# Designing a minibinder for an Rrf2 family regulator

The target is an Rrf2 family transcriptional regulator, or possibly one domain of it, from the Cyanobacteriota/Melainabacteria group. The site is a mostly helical surface near its N-terminus.

Target sequence: MKITFKGDYALKAVLDLAMYYDKPQSVDEISKRQDIPYKFLEQILLQLKKGRFVKSLRGRNGGYVLAHKPAQITLGQIVRFVDGPVEPISCAFAAKPSPCNYSGNCVLREVFCDIGKMIAEKVDNITFENLKERQKKNIAKTKKYLDYSI

Starting binder, 91 residues: SPLSAEVLESLMEKIQQLMEMVRNGASEEELEEMKNIIKDELAENPGAEDELEAFEHIVRIAEESGDADDFLDLLEVMYEVLEHELEEAQQ

Co-folded model of the target and the binder:
């Protein structure tokens, strides 16, 4: 599994909106906080809107918000939407006869199917609520160390 | 400010050409020439400041990374940006 720059920017955008849950954030605000070029972020948010992960609110106090609670959005959902499957092979493909097996199955394909299941399980059990809480702890930890070192 | 459809189509063609050059292992001199052509076209069009900033950002990241796949990934995002703007310009 490889995360593209588009995938990275999409994950950063969703996490940013999760940190400010239910408070509309402008493209400019997210762009500056996440160091993502404005035009890239604008396009990524439009795609996330088409995927129903975010919605836009019009008006002076408008901007983008998550379409669902952070606990209802998983890491795997965003990665698959932007970059495609997280599994190296599908288990349906792994079950097909192959030249490397003597019983109709290939042990190599079975191993990669098992690895794919482990990856899918991990990313599908990490929510943006989990990520938001980890990020808050990391920010507090960094601030504590800076205060201690000064 | 929206760019004209003609300018957007020209830029999209050049971005595609740059991607092809990267895939085919064009020389650093050839890549630099195309990067400058794209920067110049963006700079000559009032209202393309955000697009120019995005393209310059791509060039910086790709140079720091040294990975052609990273450059291609970012160029694809730039192409999508221009494609969306073209769709809006034609409505």

The site includes the target's aromatic F5, Y9 and F40, positively charged K2, K6 and K39, and polar Q43 and Q47. The binder meets it with helices 3 and 4. All structures and binding effects here are model predictions, and experiments might show otherwise.

Each mutant is made from, and compared with, the best design so far, called the reference. Changes always refer to binder residues.

## Helix 4 near target K6 and F40

Problem: What does E80I, in helix 4, do to the starting design?

Solution: Predicted binding is greatly reduced. E80 forms a salt bridge with target K6, lies against Q43 and hydrogen-bonds to Q47. Isoleucine can make neither polar interaction, which probably explains the loss, though the mutant cannot be placed reliably on the target.

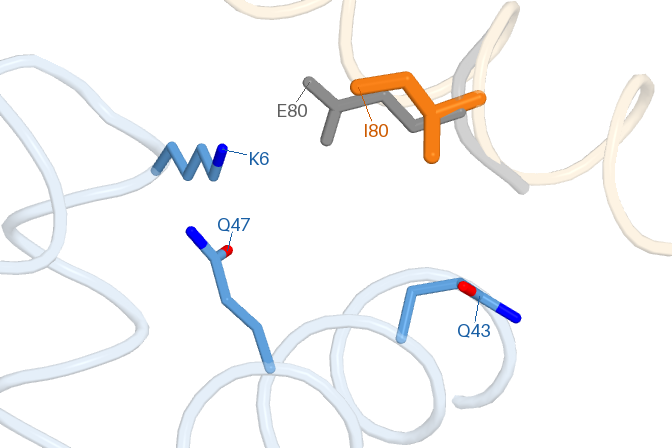
E80I beside target K6, Q43 and Q47, with the old side chain gray, the new one orange and target residues blue. Throughout, dashed lines are the polar contacts of just the one model drawn; the discussion ignores those that don't recur across predictions.

Problem: How does E80R fare at the same position?

Solution: It scores far below the reference, and its placement is also uncertain. Arginine is long and polar, but its positive charge would be expected to repel target K6.

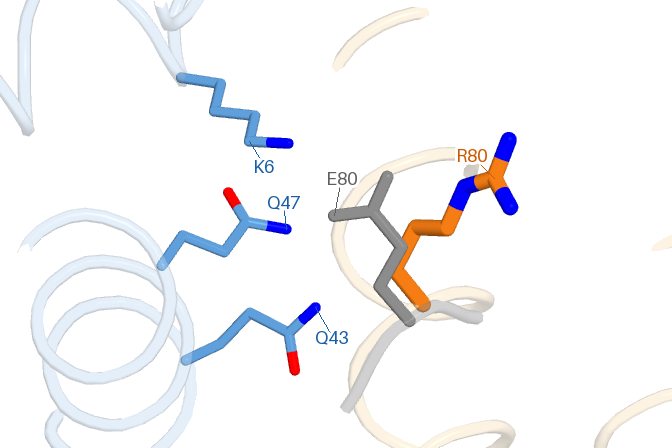
E80R with target K6, Q43 and Q47.

Problem: What is the effect of M78F, in helix 4?

Solution: Predicted binding is essentially unchanged, so methionine stays. Both side chains rest against target F40, suggesting that either provides adequate hydrophobic contact.

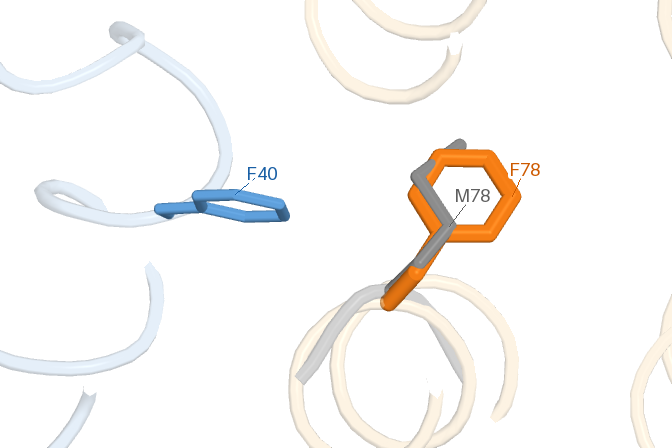
M78F beside target F40.

## Position 64 in helix 3

Problem: How does the charge reversal E64R compare?

Solution: It is computed to be favorable and becomes the reference. Neither side chain touches the target consistently, so the contacts do not explain the gain.

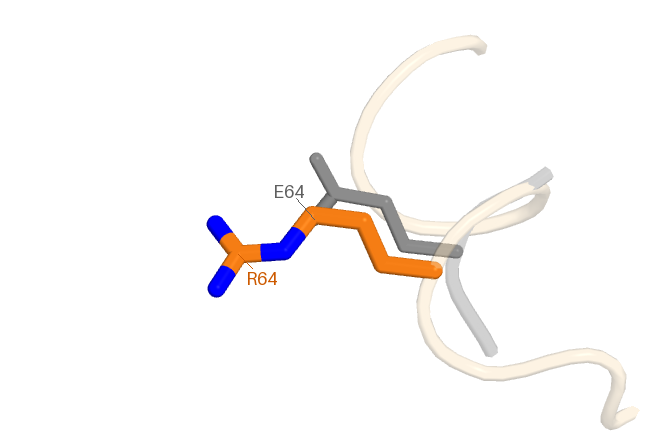
E64R, with no target residue near enough to draw.

## The face toward target K6, K39 and Q43

Problem: What does E80R do with R64 in place?

Solution: The mutant is a much poorer predicted binder. R80 only grazes target Q43, and the K6 salt bridge and Q47 hydrogen bond are gone. A new contact between binder H57 and target F40 does not appear to compensate.

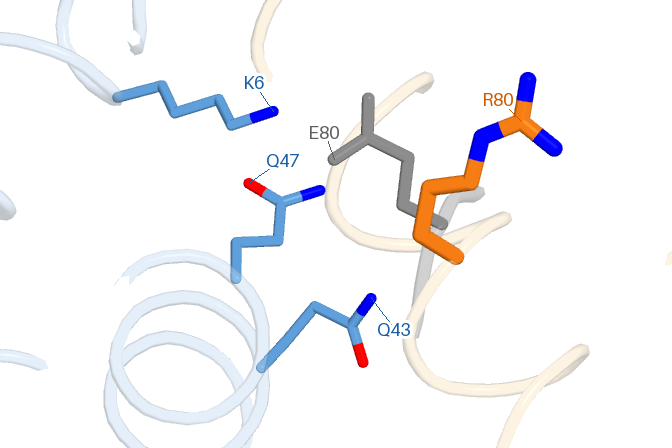
E80R shown with target K6, Q43 and Q47.

Problem: What follows from V77Q, in helix 4?

Solution: It scores about level with the reference and is not kept. Glutamine retains valine's contacts with target K6 and F40 and reaches Y9. Binder D73 gains contact with F5, including a backbone hydrogen bond, and V81's backbone bonds to Q43. However, V81's packing against Q43, E80's bond to Q47 and H84's contact with L46 disappear. Gains and losses may cancel.

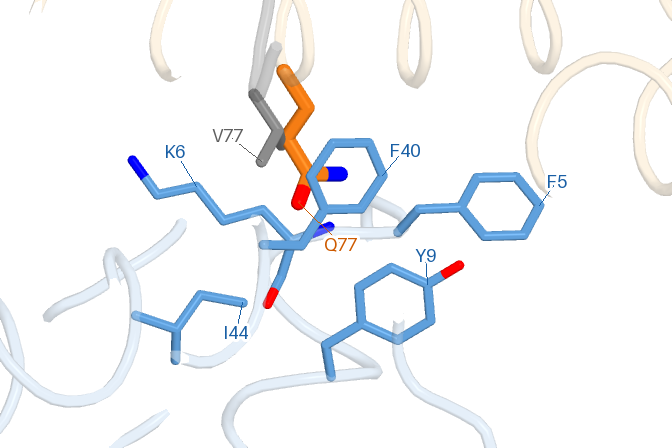
V77Q among target F5, K6, Y9, F40 and I44.

Problem: How does D50H/D69H/V81E, spanning helices 3 and 4, perform?

Solution: It is computed to be strongly unfavorable, with no dependable bound arrangement. In the reference, D50 lies against target K39, D69 brushes K2, and V81 nestles among K39, F40 and Q43. Burying a charge at 81 could be costly, as could removing acids near lysines, but these effects cannot be separated.

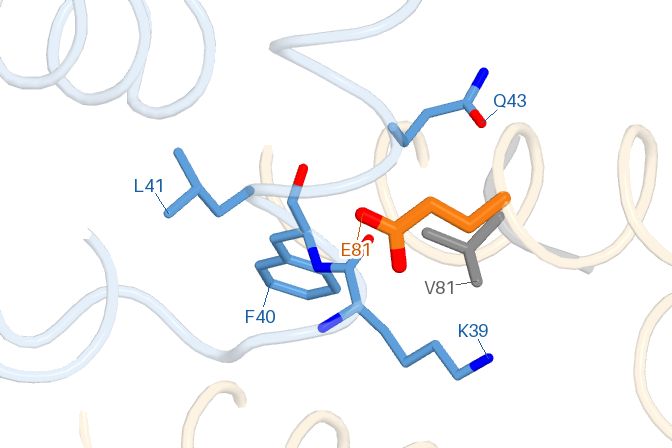
V81E, overlaid on the earlier design's pose, with target K39, F40, L41 and Q43.

Problem: What happens with E85W, in helix 4?

Solution: Predicted binding is sharply reduced, and the mutant's position on the target is unresolved. E85 forms a salt bridge with target K39, which bulky, uncharged tryptophan cannot replace. That loss is a likely cause.

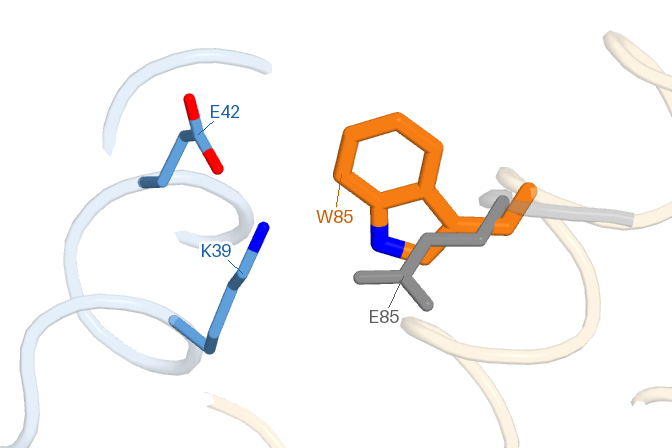
E85W near target K39 and E42.

Problem: How does E51R, in helix 3, compare?

Solution: It scores far below the reference. E51 both touches target K39 and forms a salt bridge with it. Arginine keeps the contact but brings positive charges together, so repulsion is the likely problem.

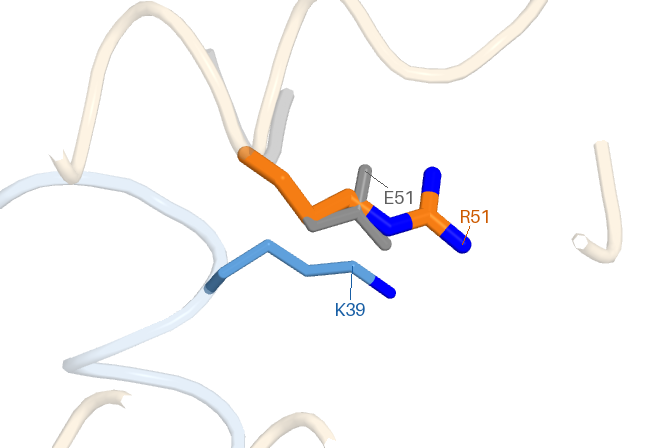
E51R beside target K39.

Problem: What does E83Q, in helix 4, do?

Solution: Predicted binding is about the same, and E83 stays. Neither residue engages the target persistently, which may be why this charge matters little.

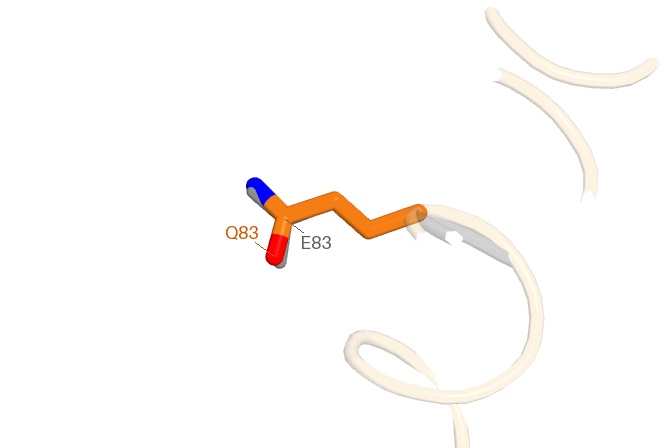
E83Q, with no target residue within drawing range.

## Around target F40

Problem: What is the effect of V77F, in helix 4?

Solution: The mutant is a much better predicted binder and becomes the reference. Phenylalanine keeps the contacts with target K6 and F40 and extends to Q43 and I44. Binder D73 gains packing and a backbone hydrogen bond with F5, and H84 meets Q43. The ring probably fills hydrophobic space that valine leaves open. V77Q gave the same D73 contacts without a net gain, so they seem insufficient alone.

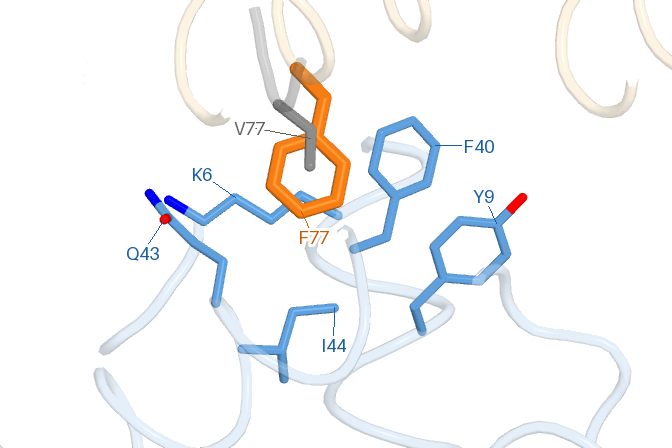
V77F among target K6, Y9, F40, Q43 and I44.

Problem: How does E51Y/M78F/E85D, across helices 3 and 4, fare?

Solution: Predicted binding is improved, and all three changes enter the reference. Y51 lies against target K39 without the former salt bridge, F78 stays against F40, and the shorter D85 preserves its bridge to K39. No single change can be credited, and M78F alone was neutral in an earlier background. Position 51 apparently can do without a negative charge here.

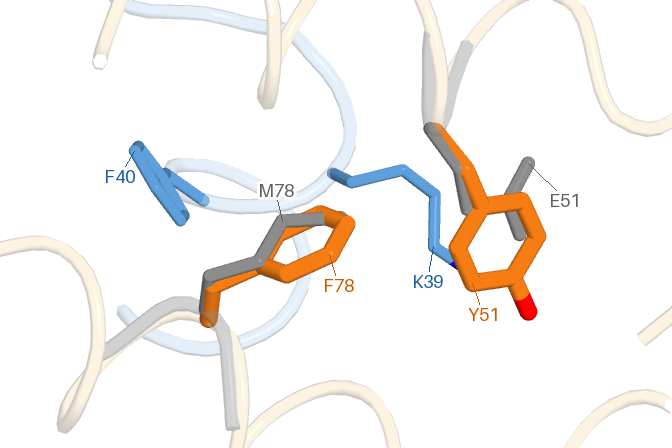
E51Y and M78F with target K39 and F40.

## The edge near target K2

Problem: What does D69E, in helix 4, do?

Solution: It scores on a par with the reference and is not adopted. Both acids make only glancing contact with target K2, so the extra length seems to add little.

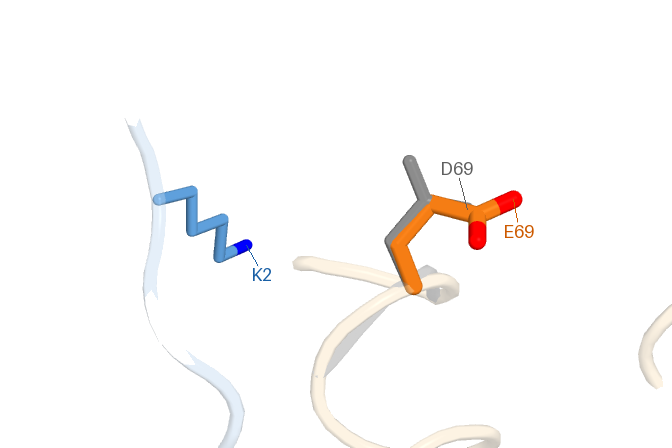
D69E near target K2.

## Positions 51, 77 and 78

Problem: What is the result of Y51M/F77M/F78H?

Solution: It is computed to be highly unfavorable. M51 hardly reaches target K39. M77 touches F5, K6, Y9 and F40 but loses Q43 and I44, while the more polar H78 remains against F40. Binder H84 loses its packing and hydrogen bond with Q43, although D67 gains a salt bridge to K2. Losing the ring at 77 plausibly contributes, but the mutant does not isolate it.

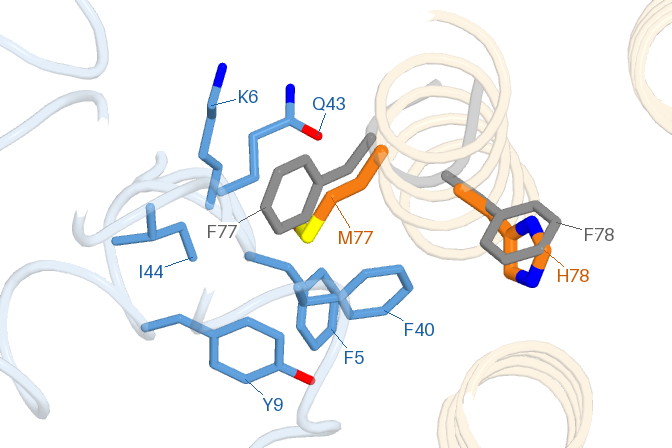
F77M and F78H among target F5, K6, Y9, F40, Q43 and I44.

## Outside the contact surface

Problem: How does E33A, in helix 2, compare?

Solution: Predicted binding is effectively unchanged, and E33 stays. Neither side chain has a lasting target contact. Binder A54 loses touch with target P37, at no evident cost.

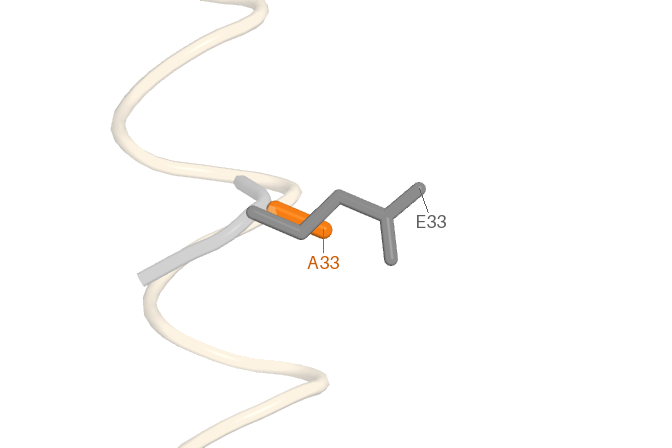
E33A, with no target residue close enough to show.

Problem: What does F55I, in helix 3, do?

Solution: It scores much like the reference and is not kept. Neither residue contacts the target regularly. Elsewhere, binder D85 approaches the like-charged target E42, and the A54 contact with P37 and H84 bond to Q43 lapse, with little apparent effect.

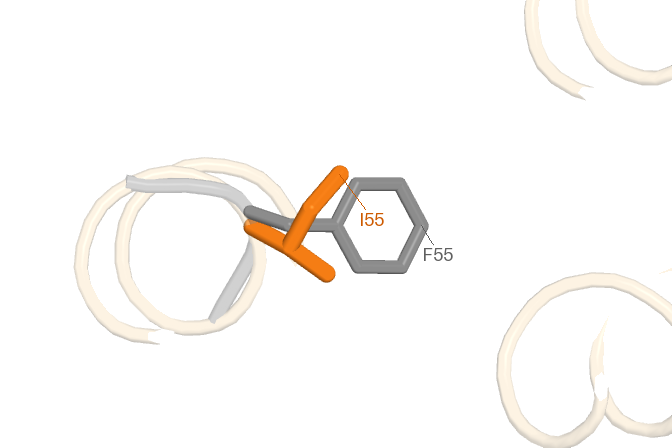
F55I, with no target residue nearby to draw.

## Helix 4 at position 78

Problem: What happens with F78P?

Solution: The mutant is a far poorer predicted binder, so F78 stays. Proline still touches target F40, while binder A54 loses P37 and H84 loses its bond to Q43. Those losses were tolerated with F55I, so a likelier cause is that proline, lacking a backbone NH, distorts helix 4.

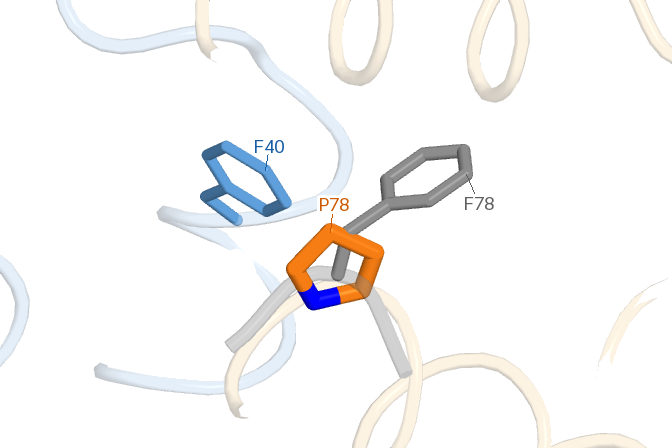
F78P beside target F40.

## What the target wants

The best design carries E51Y/E64R/V77F/M78F/E85D. It scores far above the start, and its interface is predicted with confidence.

Final sequence: SPLSAEVLESLMEKIQQLMEMVRNGASEEELEEMKNIIKDELAENPGAEDYLEAFEHIVRIAERSGDADDFLDLLEFFYEVLEHDLEEAQQ

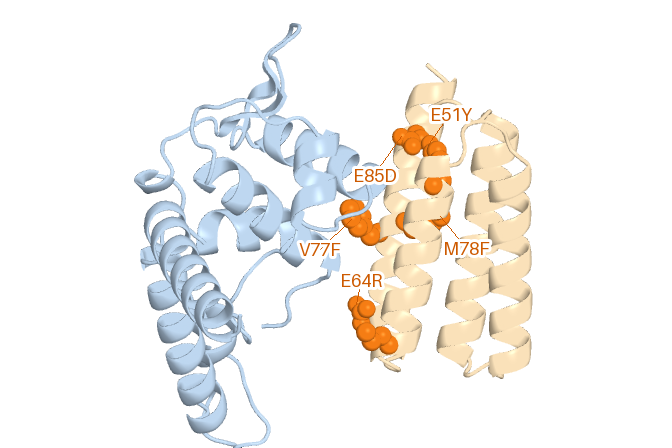
The final complex, with the target pale blue, the binder pale orange and side chains that differ from the start as orange spheres.

The predictions favor a hydrophobic center around target F40, formed by binder I58, F77, F78 and V81. The clearest gain comes from phenylalanine at 77, which also reaches I44. Position 78 accepts methionine or phenylalanine. Binder I61, D70, D73 and L74 cover target F5, though these positions were not varied.

Around that center, the predictions favor acids facing the target's lysines: glutamate at 80 for K6 and Q47, and aspartate or glutamate at 85 for K39. Position 51 suits glutamate or, in the combination tested, tyrosine. Arginine at 64 is favored for reasons the contacts leave open.

The changes to avoid are arginine at 51 or 80, isoleucine at 80, tryptophan at 85 and proline at 78. A charge at 81 is suspect, but was tested only alongside other changes.